User: My target is pyrimidine/purine nucleoside phosphorylase from Pelobacter propionicus: MSEFSNVTVIKKANIYFEGKVASHTVLFPDGTKKTLGIMQAGDYEFSTANAEVMEILSGTLEWQMKGECCWKTIGAGESFQIPADSVFLMKVPAVADYCCSYIQ

The starting binder is a nanobody: EVQLVESGGGLVQPGGSLRLSCAASGFIFSFFDLSWVRQAPGKGLEWIGRIYASGTTDYNPSLKSLVTISRDNSKNTLYLQMNSLRAEDTATYYCAREIQTPGGPKLIWGQGTTVTVSS

Computed backbone of the complex, before any changes:
């Protein structure tokens, strides 16, 4: 079971996709941040500003970069990387949670 | 190196019309929804409307009859047409790139262009 210690959690949740996704920002002492989020079942189109690593904490889902031919399956304990300024798609058949990290 | 640069602001008489432009660079323009917002002196931000990547528009109901948002993906340019301008339309106008990230919604906006409606 993984955990974050000695962090600041921003109390106000980020709420998007009509309430189907909610997340909290976590600030680390070294000045970096991560996002802990929960997605309800649904199909999503996400974008990035910065490059990100998305780790799936629970659930199984499919994802792909917009414009690619084939969906990839990903489950708990696995992660994938998305480039900056990109669009990716997710098919989430049941509630899943994730941790998003940002690449400099 | 994502940039949004607004232009076309200036002094206009009441009842006049003005078209603002927003030149975009550093991203695939056709993939993203875009918005106009404004801020009158001493006031908070007011959302004007959004144009989706598909070209569909969504407007602030109080401004819908006065504004038209369009985009030209071949020129990476967003437009705001404003008609029947009044003194209360005096504001700094910003274009913005709206994105939904895994970390939440994010608005990236430009430096703004100022419109003054005065005789």
């Amino acid at each position: 079971m993984s955990e974050f210690s000695n962090v600041t959690v921003i109390k106000k949740a980020n709420i998007y996709f009509e309430g189907k996704v909610a997340s909290h920002t976590v600030l680390f002492p070294d000045g970096t941040k991560k996002t802990l989020g929960i997605m309800q079942a649904g199909d999503y189109e996400f974008s990035t500003a910065n490059a990100e690593v998305m780790e799936i904490l629970s659930g199984t889902l499919e994802w792909q970069m917009k414009g690619e031919c084939c969906w990839k399956t990903i489950g708990a304990g696995e992660s994938f990387q998305i480039p900056a300024d990109s669009v990716f798609l997710m098919k989430v058949p049941a509630v899943a949670d994730y941790c998003c990290s940002y690449i400099q | 190196e994502v940039q949004l640069v607004e232009s076309g602001g200036g002094l206009v008489q009441p009842g006049g019309s003005l078209r603002l432009s927003c030149a975009a660079s550093g991203f695939i323009f056709s993939f993203f929804d875009l918005s106009w917002v404004r801020q009158a002196p001493g006031k908070g931000l007011e959302w004007i409307g959004r144009i989706y990547a598909s070209g569909t528009t969504d407007y602030n109901p109080s401004l819908k009859s006065l504004v038209t948002i369009s985009r030209d993906n071949s020129k990476n340019t967003l437009y705001l047409q404003m008609n029947s301008l009044r003194a209360e339309d005096t504001a700094t106008y910003y274009c913005a790139r709206e994105i939904q990230t895994p970390g939440g919604p994010k608005l990236i906006w430009g430096q703004g262009t100022t419109v003054t409606v005065s005789s």

How does it sit?

Expert: Mostly through CDR3. Numbering sequentially along each chain, binder Q100 pairs backbones with target S47, P102 nestles among target F46, E52, M54, F88 and C100, and R97 forms a salt bridge with target D85. In CDR1, F31 and F32 rest against target V87. All structures and binding effects here are computed rather than measured.

User: What happens to binding with T to L at position 101?

Expert: Predicted binding gets weaker. This CDR3 threonine only grazes target Y16, F46, S47 and E52, and the mutant cannot be placed reliably. Leucine may be too bulky here.

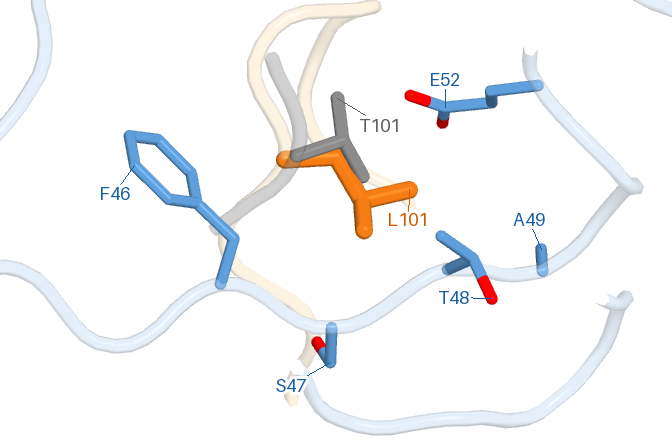
T to L at position 101, with the old side chain gray, the new orange, and target residues including F46, S47 and E52 blue. Each close-up shows one of several predicted models, with close polar atoms joined by dashes; some don't hold up in repeat predictions, and the text doesn't count them.

User: Do Q to L at position 100 and G to F at position 103 weaken or strengthen binding?

Expert: They greatly strengthen predicted binding, giving a new running best. L100 keeps glutamine's contacts with target F17 and S47 and adds target Y16 and F46. Glycine's backbone bond to target N14 goes, but F103 lies against target K33 to T35, E52 and C100 to Y102. Both substitutions plausibly bury more nonpolar surface, though neither can take sole credit.

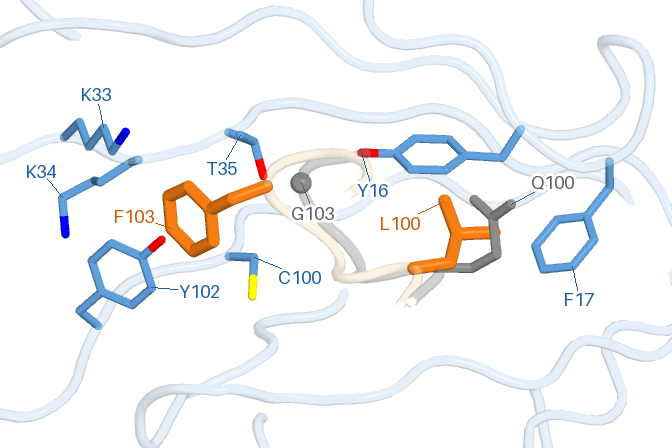
Q to L at position 100 and G to F at position 103, with target Y16, F17, K33 and Y102.

User: Predict how F to W at position 32 affects complex formation.

Expert: It is predicted to be strongly disfavored. F32 rests on target S86 and V87, whereas the mutant has no dependable placement, leaving the cause unclear.

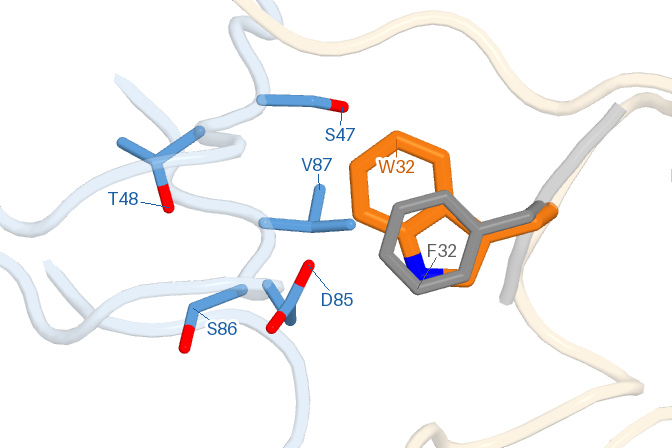
F to W at position 32, overlaid on the earlier pose, with target D85, S86 and V87.

User: Following F to Y at position 32, L to I at position 100 and F to L at position 103, how does the binder compare with the running best?

Expert: It is predicted to bind worse. Y32 trades packing against target V87 for hydrogen bonds to the target backbone, I100 loses target Y16 and F46, and L103 keeps phenylalanine's neighbors. Lost packing may outweigh the new bonds, but no substitution is isolated.

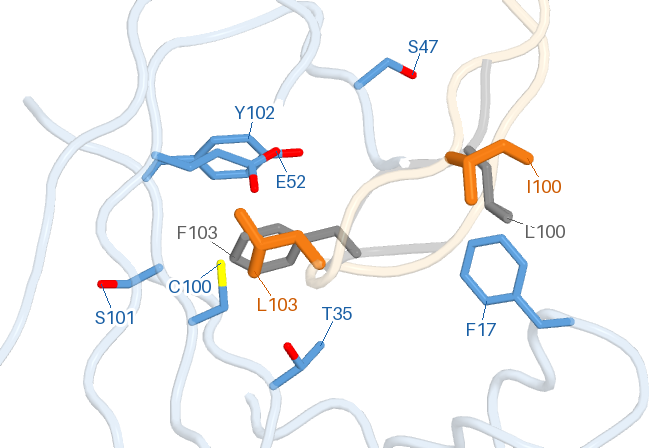
L to I at position 100 and F to L at position 103, with target F17, T35 and Y102.

User: With F to L at position 32, does the binder become less sticky?

Expert: Yes, far less in the prediction. The ring against target S86 and V87 is gone, and no reliable complex emerges. Leucine may not replace that flat surface.

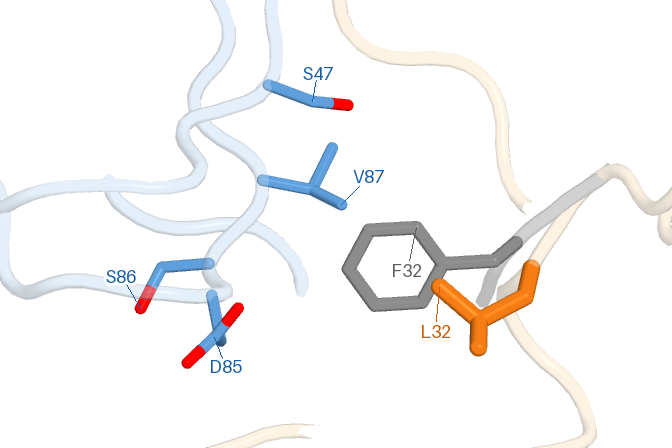
F to L at position 32, overlaid on the earlier pose, with target S86 and V87.

User: What happens with F to N at position 27 and T to I at position 101?

Expert: Predicted binding gets much weaker. F27 in CDR1 brushes target D85, while T101 touches target S47 and bonds through its backbone to target Y16. The mutant's placement is uncertain. Crowding at 101 would fit the earlier leucine result, but N27 could also matter.

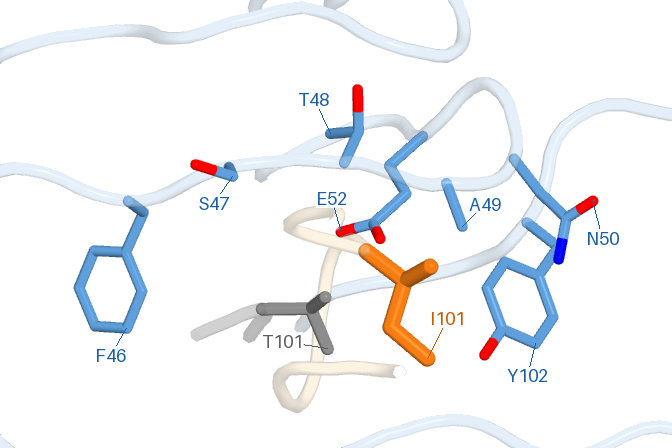
T to I at position 101, overlaid on the earlier pose, with target S47 and E52.

User: Does T to S at position 101 weaken or strengthen binding?

Expert: It strengthens modelled binding and joins the running best. Where threonine leaned on target S47, serine pairs backbones with it and hydrogen-bonds to target E52. Dropping the methyl while keeping the hydroxyl probably lets the loop settle against the strand.

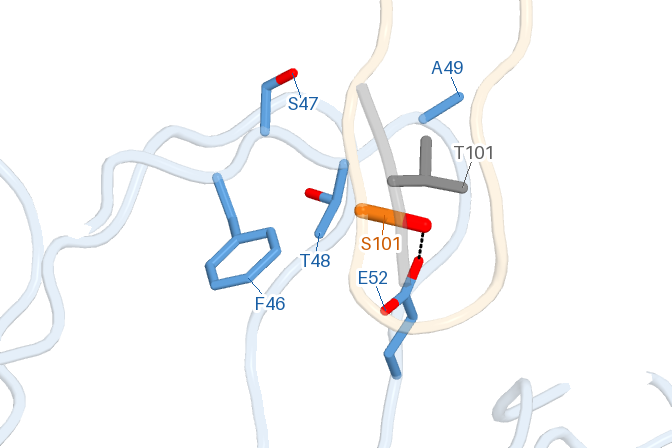
T to S at position 101, with target S47 and E52.

User: What do you predict for complex formation with P to M at position 102?

Expert: It is predicted to be favored, so methionine carries forward. It keeps proline's packing against target F46, M54, F88, Y98 and C100 and also reaches target M90, while its backbone bonds shift. A longer, flexible side chain seems to fill this hydrophobic pocket better.

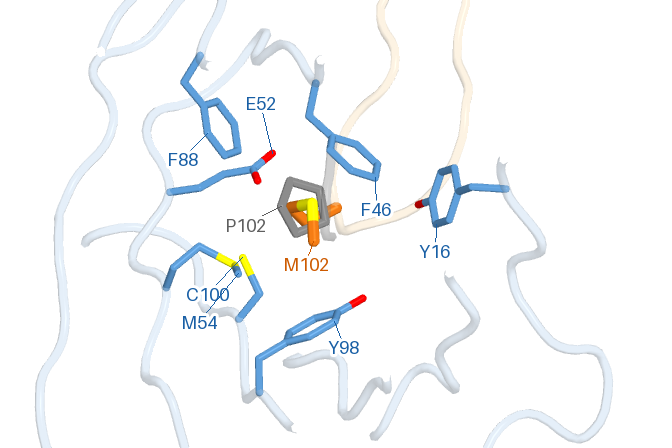
P to M at position 102, with target F46, M54, F88 and Y98.

User: After F to W at position 31, R to H at position 97 and G to Q at position 104, how does the mutant compare?

Expert: It is predicted to bind far worse, with no trustworthy placement. Three contacts are at risk: F31 against target K66, R97's salt bridge to target D85, and G104's backbone bond to target Y16. Shorter, mostly neutral histidine replaces arginine poorly, but any of the three could be responsible.

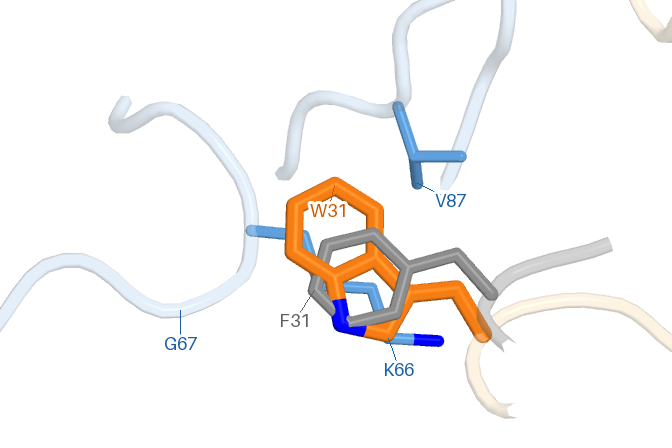
F to W at position 31, with target K66, G67 and V87.

User: Does F to M at position 32 make the binder less sticky?

Expert: Yes, that is the prediction. Phenylalanine covers target D85, S86 and V87, while methionine only skims the valine, suggesting that this patch prefers a ring.

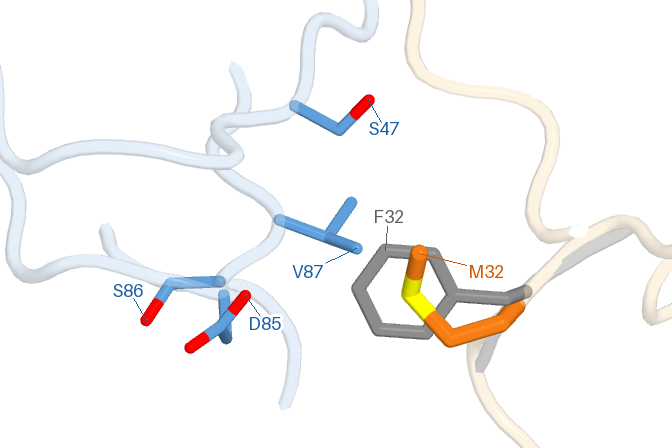
F to M at position 32, with target D85, S86 and V87.

User: What happens with L to W at position 100 and G to L at position 104?

Expert: Computed binding gets much weaker. L100 fits against target Y16, F17 and F46, and G104 bonds to that same tyrosine. The mutant cannot be positioned with confidence; added bulk at either site might disrupt the loop.

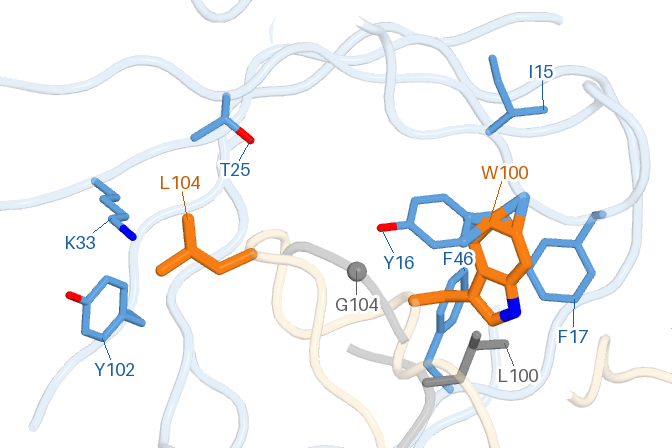
L to W at position 100 and G to L at position 104, with target Y16, F17 and F46.

User: Do F to H at position 31 and F to W at position 32 weaken or strengthen binding?

Expert: They sharply weaken predicted binding. W32 keeps phenylalanine's contacts and adds target S47, but H31 loses target K66 and finds no steady partner. Binder I99 also loses target A49.

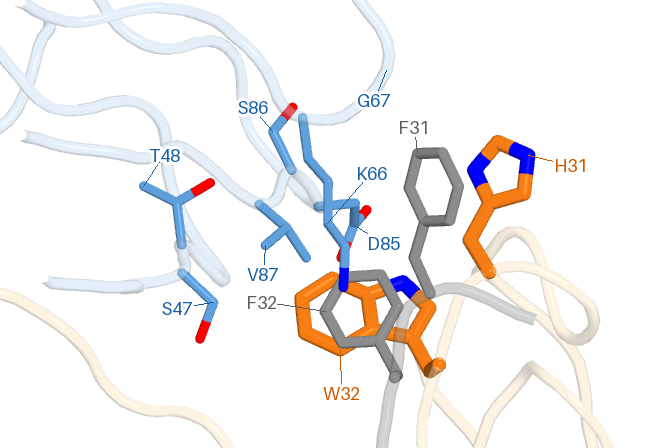
F to H at position 31 and F to W at position 32, with target S47, K66 and V87.

User: Predict complex formation with only F to W at position 32, on the present running best.

Expert: It is predicted to be about unaffected, although tryptophan adds target S47 to target D85, S86 and V87. That implicates H31 in the previous mutant. Tryptophan's earlier penalty comes without binder S101 and M102, so its effect apparently depends on CDR3.

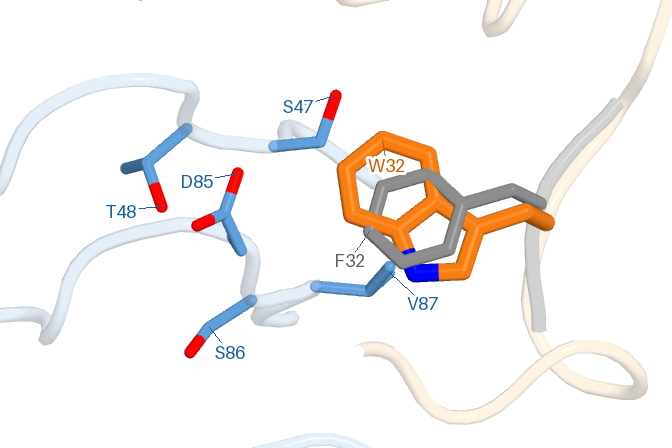
F to W at position 32, with target S47, D85, S86 and V87.

User: Following A to S at position 53, how does the binder compare?

Expert: It is expected to bind comparably. This CDR2 alanine has no stable target contact, and serine only brushes target K66.

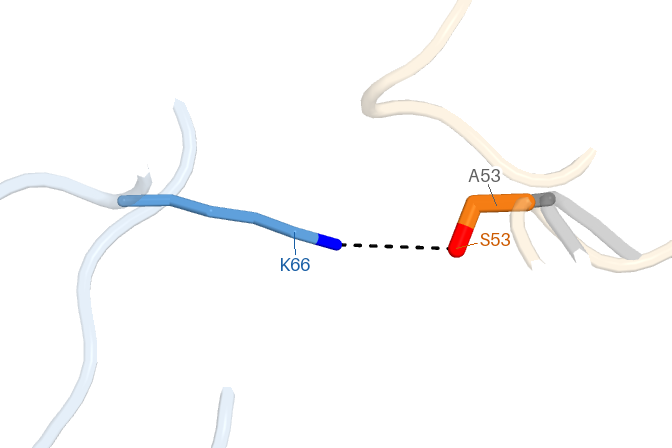
A to S at position 53, with target K66.

User: With F to M at position 32 and I to V at position 99, is it less sticky?

Expert: Yes, as modelled. M32 loses target D85, while V99 in CDR3 keeps isoleucine's contacts with target T48 and A49. Methionine is the likelier cause, given its result alone.

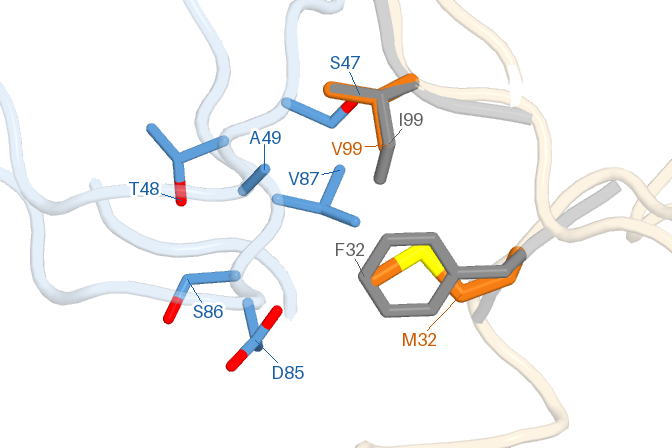
F to M at position 32 and I to V at position 99, with target T48, A49 and D85.

User: What happens with F to W at position 32, L to F at position 34 and I to V at position 99?

Expert: Predicted binding improves, and all three carry forward. W32 and V99 keep their predecessors' contacts, and each adds target S47. Neither residue at 34 steadily touches the target, though phenylalanine might support CDR1 from within. Tryptophan alone is neutral, so the gain seems to need one or both companions.

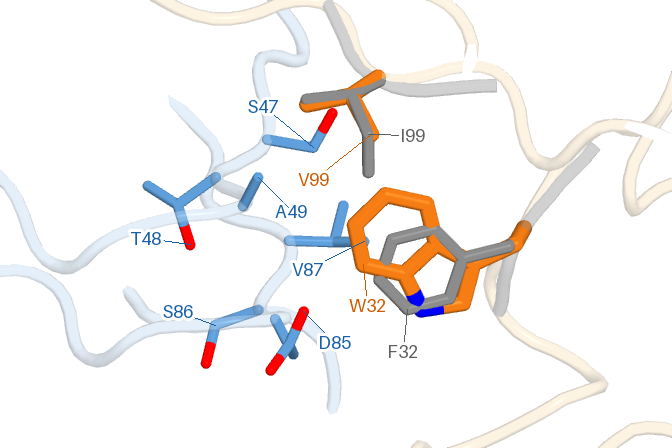
F to W at position 32 and I to V at position 99, with target S47, A49 and V87.

User: Does A to Q at position 53 weaken or strengthen binding?

Expert: Neither; predicted binding is steady, so alanine stays. Glutamine adds hydrogen bonds to target E45 and K66, perhaps merely replacing bonds to water.

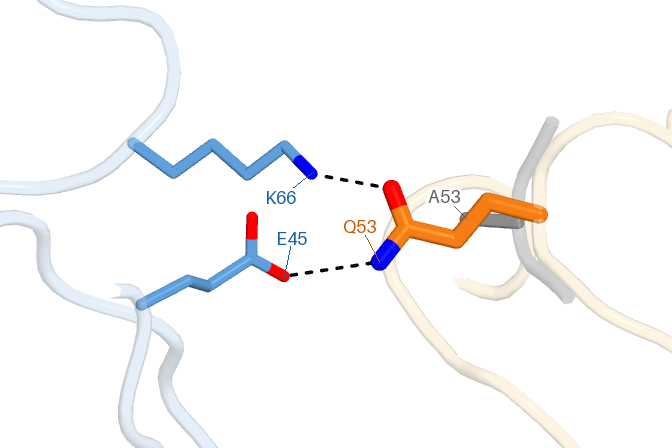
A to Q at position 53, with target E45 and K66.

User: Which design is best overall?

Expert: The one carrying W32, F34, V99, L100, S101, M102 and F103. It has a confidently modelled interface and far better predicted binding than the start: EVQLVESGGGLVQPGGSLRLSCAASGFIFSFWDFSWVRQAPGKGLEWIGRIYASGTTDYNPSLKSLVTISRDNSKNTLYLQMNSLRAEDTATYYCAREVLSMFGPKLIWGQGTTVTVSS

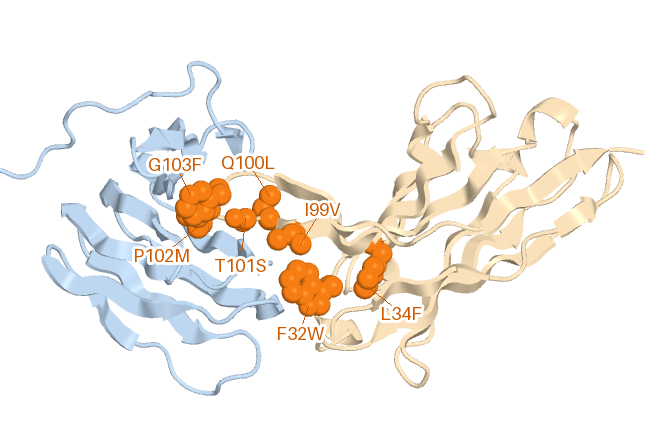
The final complex, with the target pale blue, the binder pale orange and substituted side chains as orange spheres.

User: What does this target want from a binder?

Expert: The predictions favor a CDR3 that pairs backbones with target S47 and fills the surrounding hydrophobic surfaces. That means leucine at 100 against the target's aromatic rings, a small hydroxyl at 101 near target E52, methionine at 102 in the pocket, and phenylalanine at 103 across the strands. Binder R97 supplies the charge opposite target D85. In CDR1, they favor phenylalanine at 31 and an aromatic ring at 32, with tryptophan doing best alongside F34 and V99.

They argue against leucine or methionine at 32, histidine at 31 and larger nonpolar residues at 101. Replacing R97 or G104, or putting tryptophan at 100, looks risky, though only combined substitutions show this. Extra polar contacts from position 53 bring no clear predicted gain.